Side-chain requirements of a minibinder against a family 1 glycosylhydrolase

A histidine on a strand of the target, a family 1 glycosylhydrolase from Bacilli, lay where two parts of a 63-residue minibinder met. Its backbone paired with the binder's second strand, while its side chain faced the binder's first helix. All structures and binding effects described here were predicted by computation, and none was measured.

Target sequence: VTLHHFDTPKRLFDQGDFLNRETIEAFVSYAIFCFHEFKEVKVWSTFNEIYPVATNQYLLGVFPPGIKYDFTKIVACLHNMMVAHARVVNYFKENELPGEIGVVHSLETKYAATDAPEDKHAAFLDDALSIRFLLDATYLGYYSTETLTALDEICEANQASYHFPEEDFVELKKASTRNDYLGINHYQCHFVN

Starting binder sequence: MIEFKLYNKGYPDTEDFVEKLEELAHEFNELSDELFKKLGVKKVSLIVRRIKDYFEAKMKPEY

Structure prediction before any mutation:
Amino acid sequence: VTLHHFDTPKRLFDQGDFLNRETIEAFVSYAIFCFHEFKEVKVWSTFNEIYPVATNQYLLGVFPPGIKYDFTKIVACLHNMMVAHARVVNYFKENELPGEIGVVHSLETKYAATDAPEDKHAAFLDDALSIRFLLDATYLGYYSTETLTALDEICEANQASYHFPEEDFVELKKASTRNDYLGINHYQCHFVN
Amino acid sequence: MIEFKLYNKGYPDTEDFVEKLEELAHEFNELSDELFKKLGVKKVSLIVRRIKDYFEAKMKPEY
């Protein structure tokens, strides 16, 4: 059972998304309720595809032909969802709840638009944000120098910033060894023309 | 069913392990793209689990 699905509206989340730190608390409370109400469930997933959720929520409107992202909000949202995941996993394991718990990510390879060095570098930075950032949060419990270097460059190029409260890494570090599984989804590319 | 084994001499909380997971994710994407072309599969899932001194990853195509 997935606690958070991309297209499932929930009353508990009506006032905010994971940009709002209070949404973390609401998600943890919701997860605890579900664990106790649905005792027959043996396999839990906290989130389905965190990266598309964040990127779809924080699209910046521009006139055609461009779409831009608010990287300040995307980075904060990704981090907060991983903190929420970590807190739920930690609750699940520390209370010795029966069954398994994991997360499902969308970890899509980023390819350069051309062979130009600047396009190759942009693909490298996108790959770091969409794959390595999430794997660091899931399995290291901290962001590696590689990830932070990429975040700094992305934020400088996009007039964005990030801040991660130190207390969040206590939860992330504990959860980093407690995931029962990692799901990775990949979808057939579909051309609309 | 296709299986991968990702050997990790350390624990999941090492940068070496995360680098190997990143490499696995890229390999999985490439193989899945071939499956889309040859079998008409629309989605493939990879499930990664810890087995003592290695991680087992299993692909599950959805027709």

Every mutation was made in the binder, and each mutant was compared with the template, the best design up to that point.

The first mutant had aspartate in place of Thr14, isoleucine in place of Ala25 and alanine in place of Val41. The predicted effect was positive, and it became the template. Midway along the helix, Ala25 had reached only the target's Leu107, whereas isoleucine also met Leu135 and Ile184. Filling this hydrophobic patch plausibly helped, although the mutation was not tested alone. Positions 14 and 41 remained peripheral, and the binder's Asp13 lost its salt bridge to the target's Lys173.

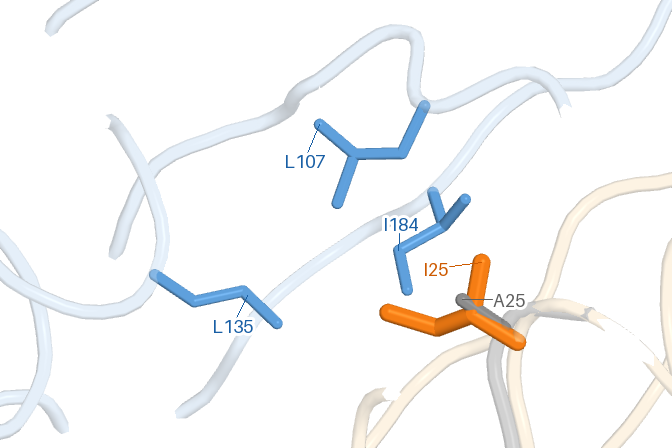
Isoleucine in place of Ala25 near Leu107, Leu135 and Ile184, with the old side chain gray, the new one orange and target residues blue. Only one of the repeated predictions is pictured each time, with dashes for its possible hydrogen bonds; the text goes by what most predictions agree on, which may be fewer bonds.

Valine in place of Phe4, arginine in place of Asn29 and lysine in place of Arg50 came next. The modelled interface improved, and all three were carried forward. Asn29, on the helix, had hydrogen-bonded to the target's Leu107 backbone, Thr109 and His186. The longer arginine lay against Leu107, Tyr111 and His186 and bonded to the Thr109 backbone. On the second strand, Lys50 rested on the target's Tyr139, which Arg50 had only grazed. Position 4 made no lasting contact.

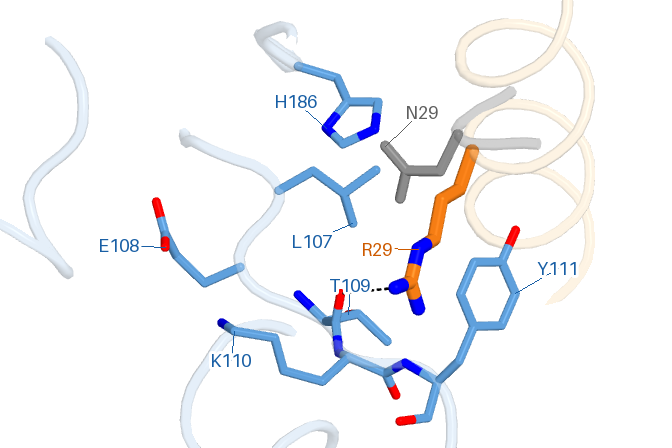
Arginine in place of Asn29, with the target's Leu107, Thr109, Tyr111 and His186.

With tyrosine in place of Glu15, tryptophan in place of Val18 and isoleucine in place of Arg29, the predicted effect was strongly negative. No reliable binding mode emerged. In the template helix, Glu15 had hydrogen-bonded to the target's Tyr142, and Val18 had nestled against Arg132, Leu135 and Leu140. Tryptophan may have been too bulky there, while isoleucine could not replace the hydrogen bond of Arg29.

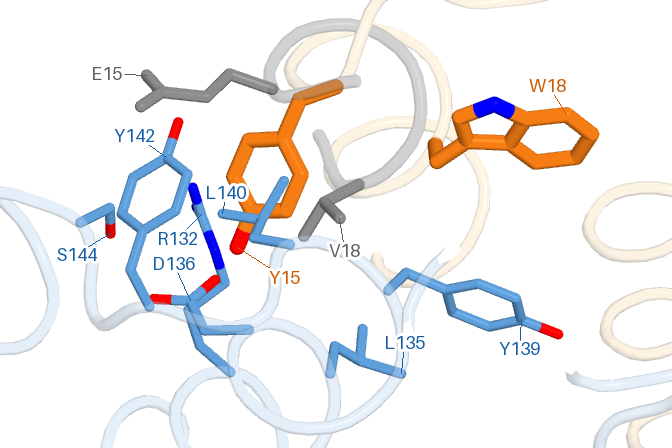
Tryptophan in place of Val18 and tyrosine in place of Glu15, overlaid on the template pose near the target's Arg132, Leu135, Leu140 and Tyr142.

Lysine in place of Glu22, tyrosine in place of Lys42 and glutamate in place of Ser45 were together expected to reduce affinity. Lysine traded the helix's salt bridge from position 22 to the target's Arg132 for one to Glu146, leaving two positive charges close together. On the strand, Glu45 lost the serine's hydrogen bond to the target's Asn185, while Tyr42 kept the backbone bond to Gln188.

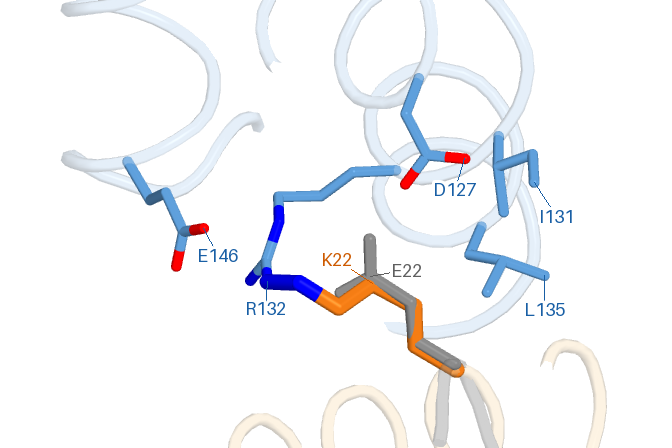
Lysine in place of Glu22, with the target's Ile131, Arg132 and Glu146.

Isoleucine in place of Glu22, methionine in place of Glu30 and threonine in place of Val44 were predicted to destabilize the complex severely. The binder could not be placed with confidence. Isoleucine lacked the charge to pair with the target's Arg132, and Glu30, on the helix, had contacted Tyr111. Val44 had bonded to the target's His186 through its backbone, so any harm from threonine was presumably indirect.

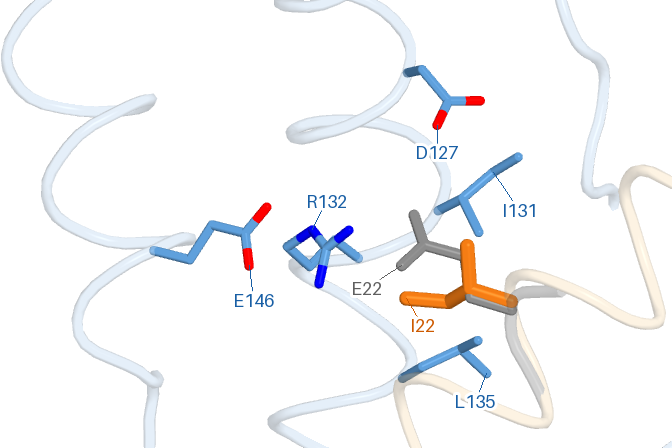
Isoleucine in place of Glu22, near the target's Arg132 and Leu135.

A mutant with alanine in place of Val18, glutamine in place of Lys42 and valine in place of Lys50 underperformed heavily in silico. The binder shifted position. Ala18 retained only Leu140 of the valine's three target partners, and Val50 scarcely reached Tyr139, suggesting that both were too short. Gln42 preserved the backbone bond to the target's Gln188.

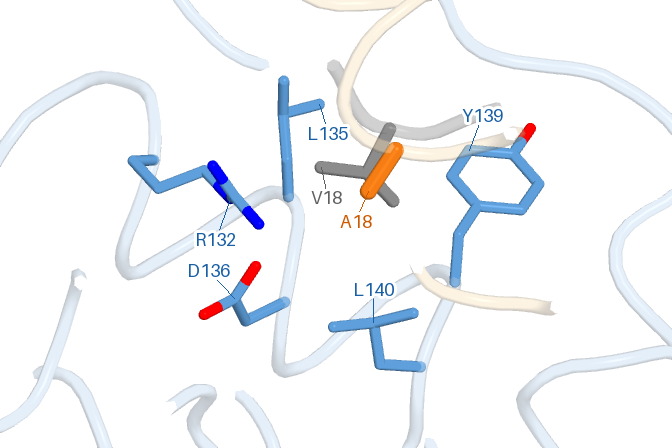
Alanine in place of Val18, with the target's Arg132, Leu135 and Leu140.

The modelled interface deteriorated sharply with alanine in place of Glu15, alanine in place of Leu21 and methionine in place of Glu30. None of these helix positions kept a persistent contact. Glu15 gave up the target's Leu140 and Tyr142, Leu21 gave up Leu135 and Tyr139, and Glu30 gave up Tyr111. Both hydrogen bonding and hydrophobic burial had thus been trimmed.

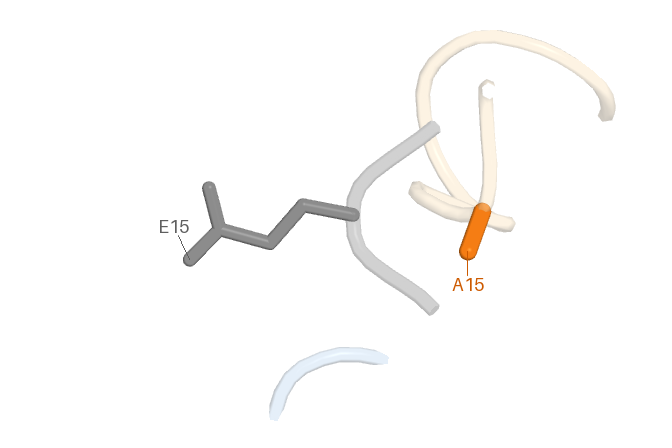
Alanine in place of Glu15, with the old binder overlaid on the new pose and no target residue near enough to be drawn.

For leucine in place of Phe17, asparagine in place of Arg29 and glutamate in place of Lys52, the predicted effect was markedly negative. Early in the helix, Phe17 had leaned on the target's Tyr139, a contact the smaller leucine did not sustain. Asn29 hydrogen-bonded to the target's Thr109 and Leu107 backbone but no longer reached Tyr111. Loop position 52 made no stable contact in either form.

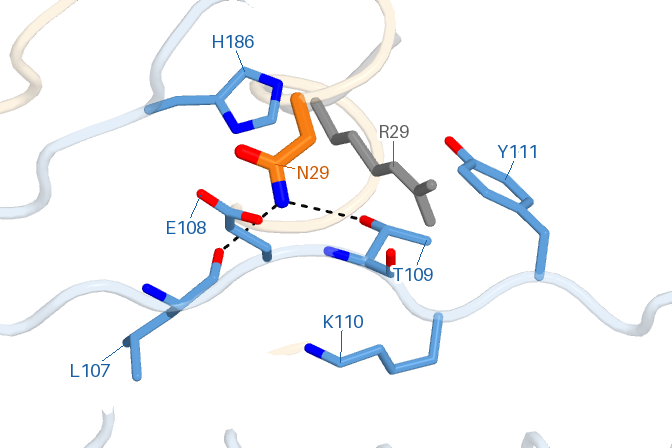
Asparagine in place of Arg29, with the target's Leu107, Thr109, Tyr111 and His186.

Aspartate in place of Glu19, tyrosine in place of Phe36 and arginine in place of Lys50 were expected to reduce affinity greatly. No dependable pose was obtained. Late in the helix, Phe36 had covered the target's His186, Tyr187 and Gln188, where an added hydroxyl may have fitted poorly. Aspartate retained the negative charge that had sat near the target's Glu146, and Arg50 reversed a mutation that had brought closer contact with Tyr139.

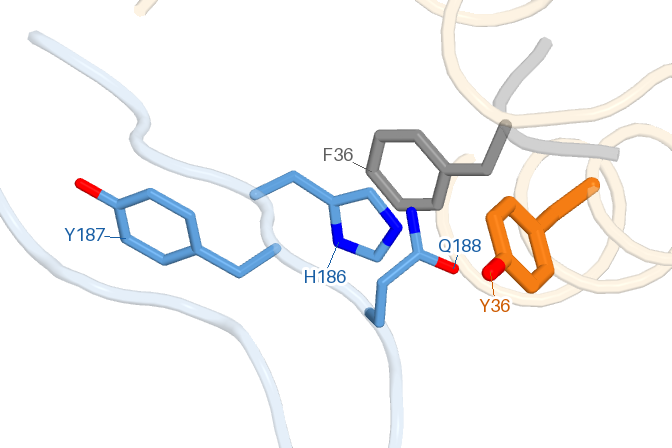
Tyrosine in place of Phe36, with the target's His186, Tyr187 and Gln188.

Another mutant combined asparagine in place of Arg29, aspartate in place of Lys42 and arginine in place of Lys50. It underperformed by a wide margin in silico, and its placement was uncertain. Both reversions had been compatible with the starting pose, which cast some suspicion on Asp42. Aspartate is a poor strand former and might have disturbed backbone pairing with the target's Gln188.

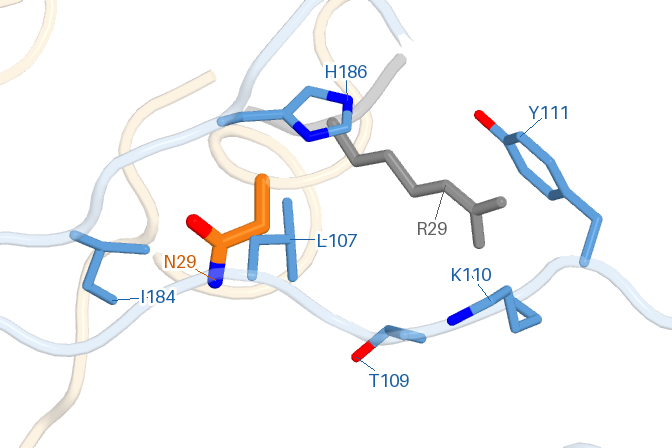
Asparagine in place of Arg29, overlaid on the template pose near the target's Leu107, Thr109, Tyr111 and His186.

Glutamine in place of Val18, asparagine in place of Glu22 and tyrosine in place of Asp33, all on the helix, were predicted to destabilize the complex. Gln18 bonded to the target's Leu135 backbone but packed only against Leu140, and neutral Asn22 touched Arg132 without a salt bridge. Tyr33 replaced hydrogen bonds to the target's Tyr111 and His186 with packing. The binder's Phe17 and Leu21 also lost their respective contacts with Tyr139 and Leu135.

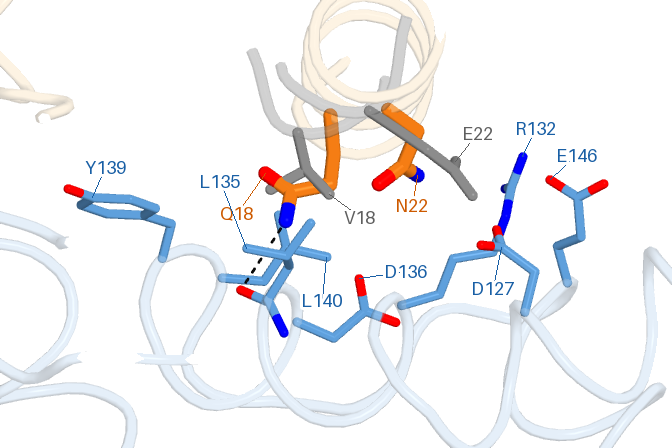
Glutamine in place of Val18 and asparagine in place of Glu22, with the target's Arg132, Leu135 and Leu140.

With aspartate in place of His26, tyrosine in place of Lys43 and serine in place of Val44, the modelled interface deteriorated drastically. No convincing arrangement remained. His26, on the helix, had only brushed the target's Thr109 and Asp127, and aspartate could have repelled the latter. Lys43 had lain along the target's Asn185 and Tyr187, and serine, which favors strands less than valine does, may have loosened the pairing with His186.

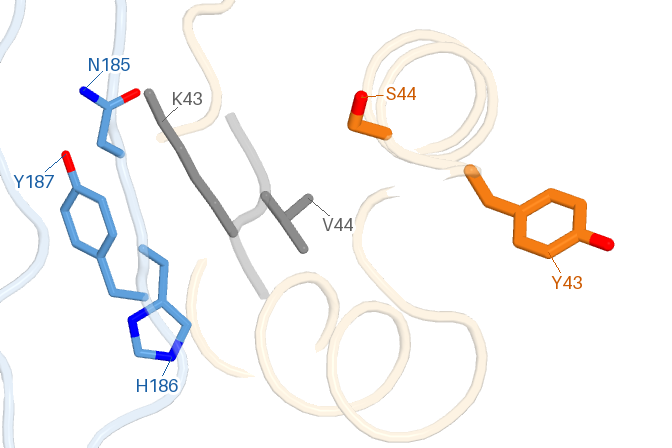
Tyrosine in place of Lys43 and serine in place of Val44, overlaid on the template pose near the target's Asn185, His186 and Tyr187.

A mutant with glutamate in place of Gly10, serine in place of Asp13 and threonine in place of Ser45 outperformed the template in silico and replaced it. The contacts did not explain why. Loop positions 10 and 13 had no lasting partner before or after, and Thr45 kept the hydrogen bond to the target's Asn185. Threonine's preference for strands may have contributed.

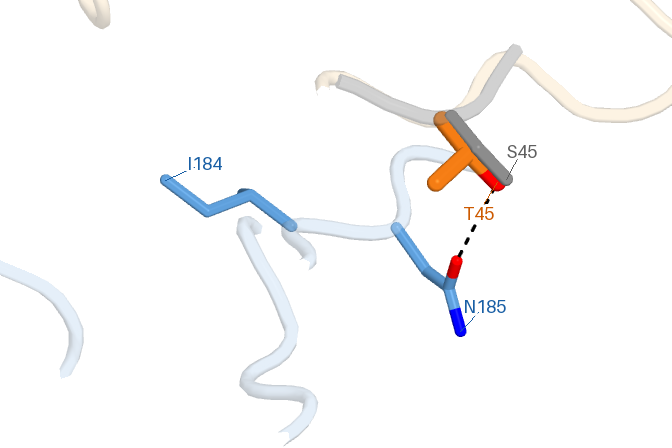
Threonine in place of Ser45, with the target's Ile184 and Asn185.

Asparagine in place of Lys38, glutamine in place of Lys42 and threonine in place of Val44 had a strongly negative predicted effect. The pose could not be established. Lys38, on the helix, had made no regular contact, and Lys42 now only skimmed the target's Tyr187 and Gln188. This pointed tentatively to position 44, where a polar group might have upset the binder's own packing.

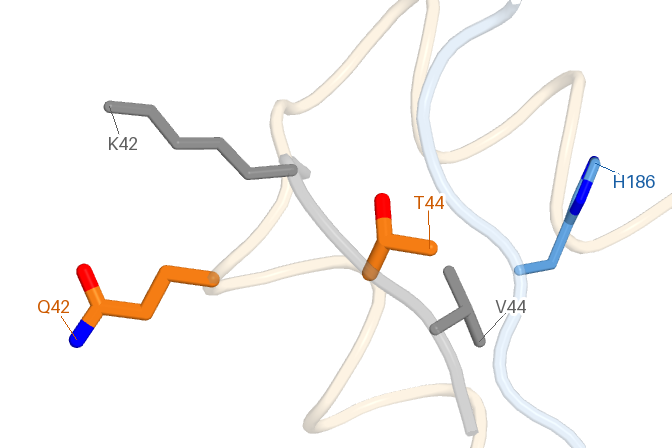
Threonine in place of Val44 and glutamine in place of Lys42, overlaid on the template pose near the target's His186.

Isoleucine in place of Glu22, glutamate in place of Asp33 and threonine in place of Val44 were expected to reduce affinity substantially. Again the binder had no trustworthy position. Isoleucine removed the charge that paired with the target's Arg132, and the longer Glu33 may have misaligned the hydrogen bond to His186. Every mutant with a polar residue at position 44 had lacked a reliable pose, though each carried other mutations.

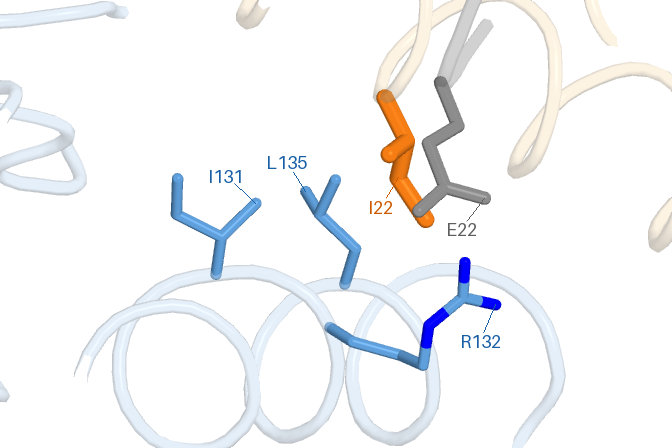
Isoleucine in place of Glu22, with the target's Ile131, Arg132 and Leu135.

The best design overall was the template that acquired Glu10, Ser13 and Thr45, alongside the earlier Val4, Asp14, Ile25, Arg29, Ala41 and Lys50. It far outperformed the starting binder in silico, and its interface was predicted with confidence.

Final binder sequence: MIEVKLYNKEYPSDEDFVEKLEELIHEFRELSDELFKKLGAKKVTLIVRKIKDYFEAKMKPEY

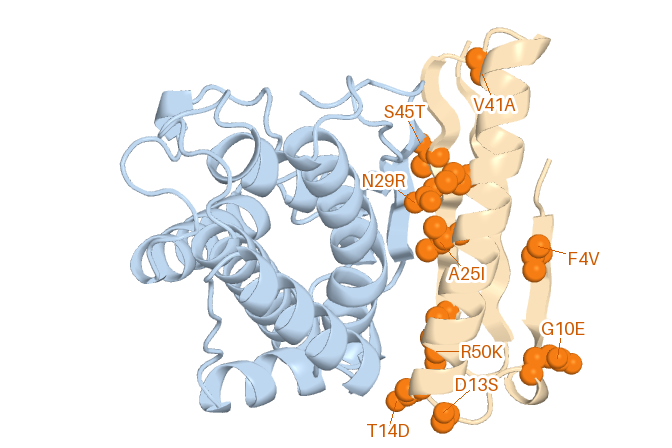
The final complex, with the target pale blue, the binder pale orange and side chains that differ from the start shown as orange spheres.

The predictions favored a binder whose strand paired through positions 44, 46 and 48 with the backbone of the target's His186, Ile184 and Leu182. Valine suited position 44, a small hydroxyl side chain at 45 engaged the target's Asn185, Arg49 paired with Glu100, and Lys50 rested on Tyr139. Along the helix, hydrophobic Phe17, Val18, Leu21 and Ile25 covered the target's Leu107, Leu135, Tyr139, Leu140 and Ile184, while Phe28 and Phe36 met His186. Polar anchors ran from Glu15 to the target's Tyr142, Glu22 to Arg132, Arg29 to Thr109 and Asp33 to His186.

Because mutations always came in groups, individual preferences remained inferences. Within that limit, the predictions argued against a polar residue at 44, loss of the negative charge at 22, smaller side chains at 15, 17, 21 or 29, and a much smaller, much larger or polar residue at 18.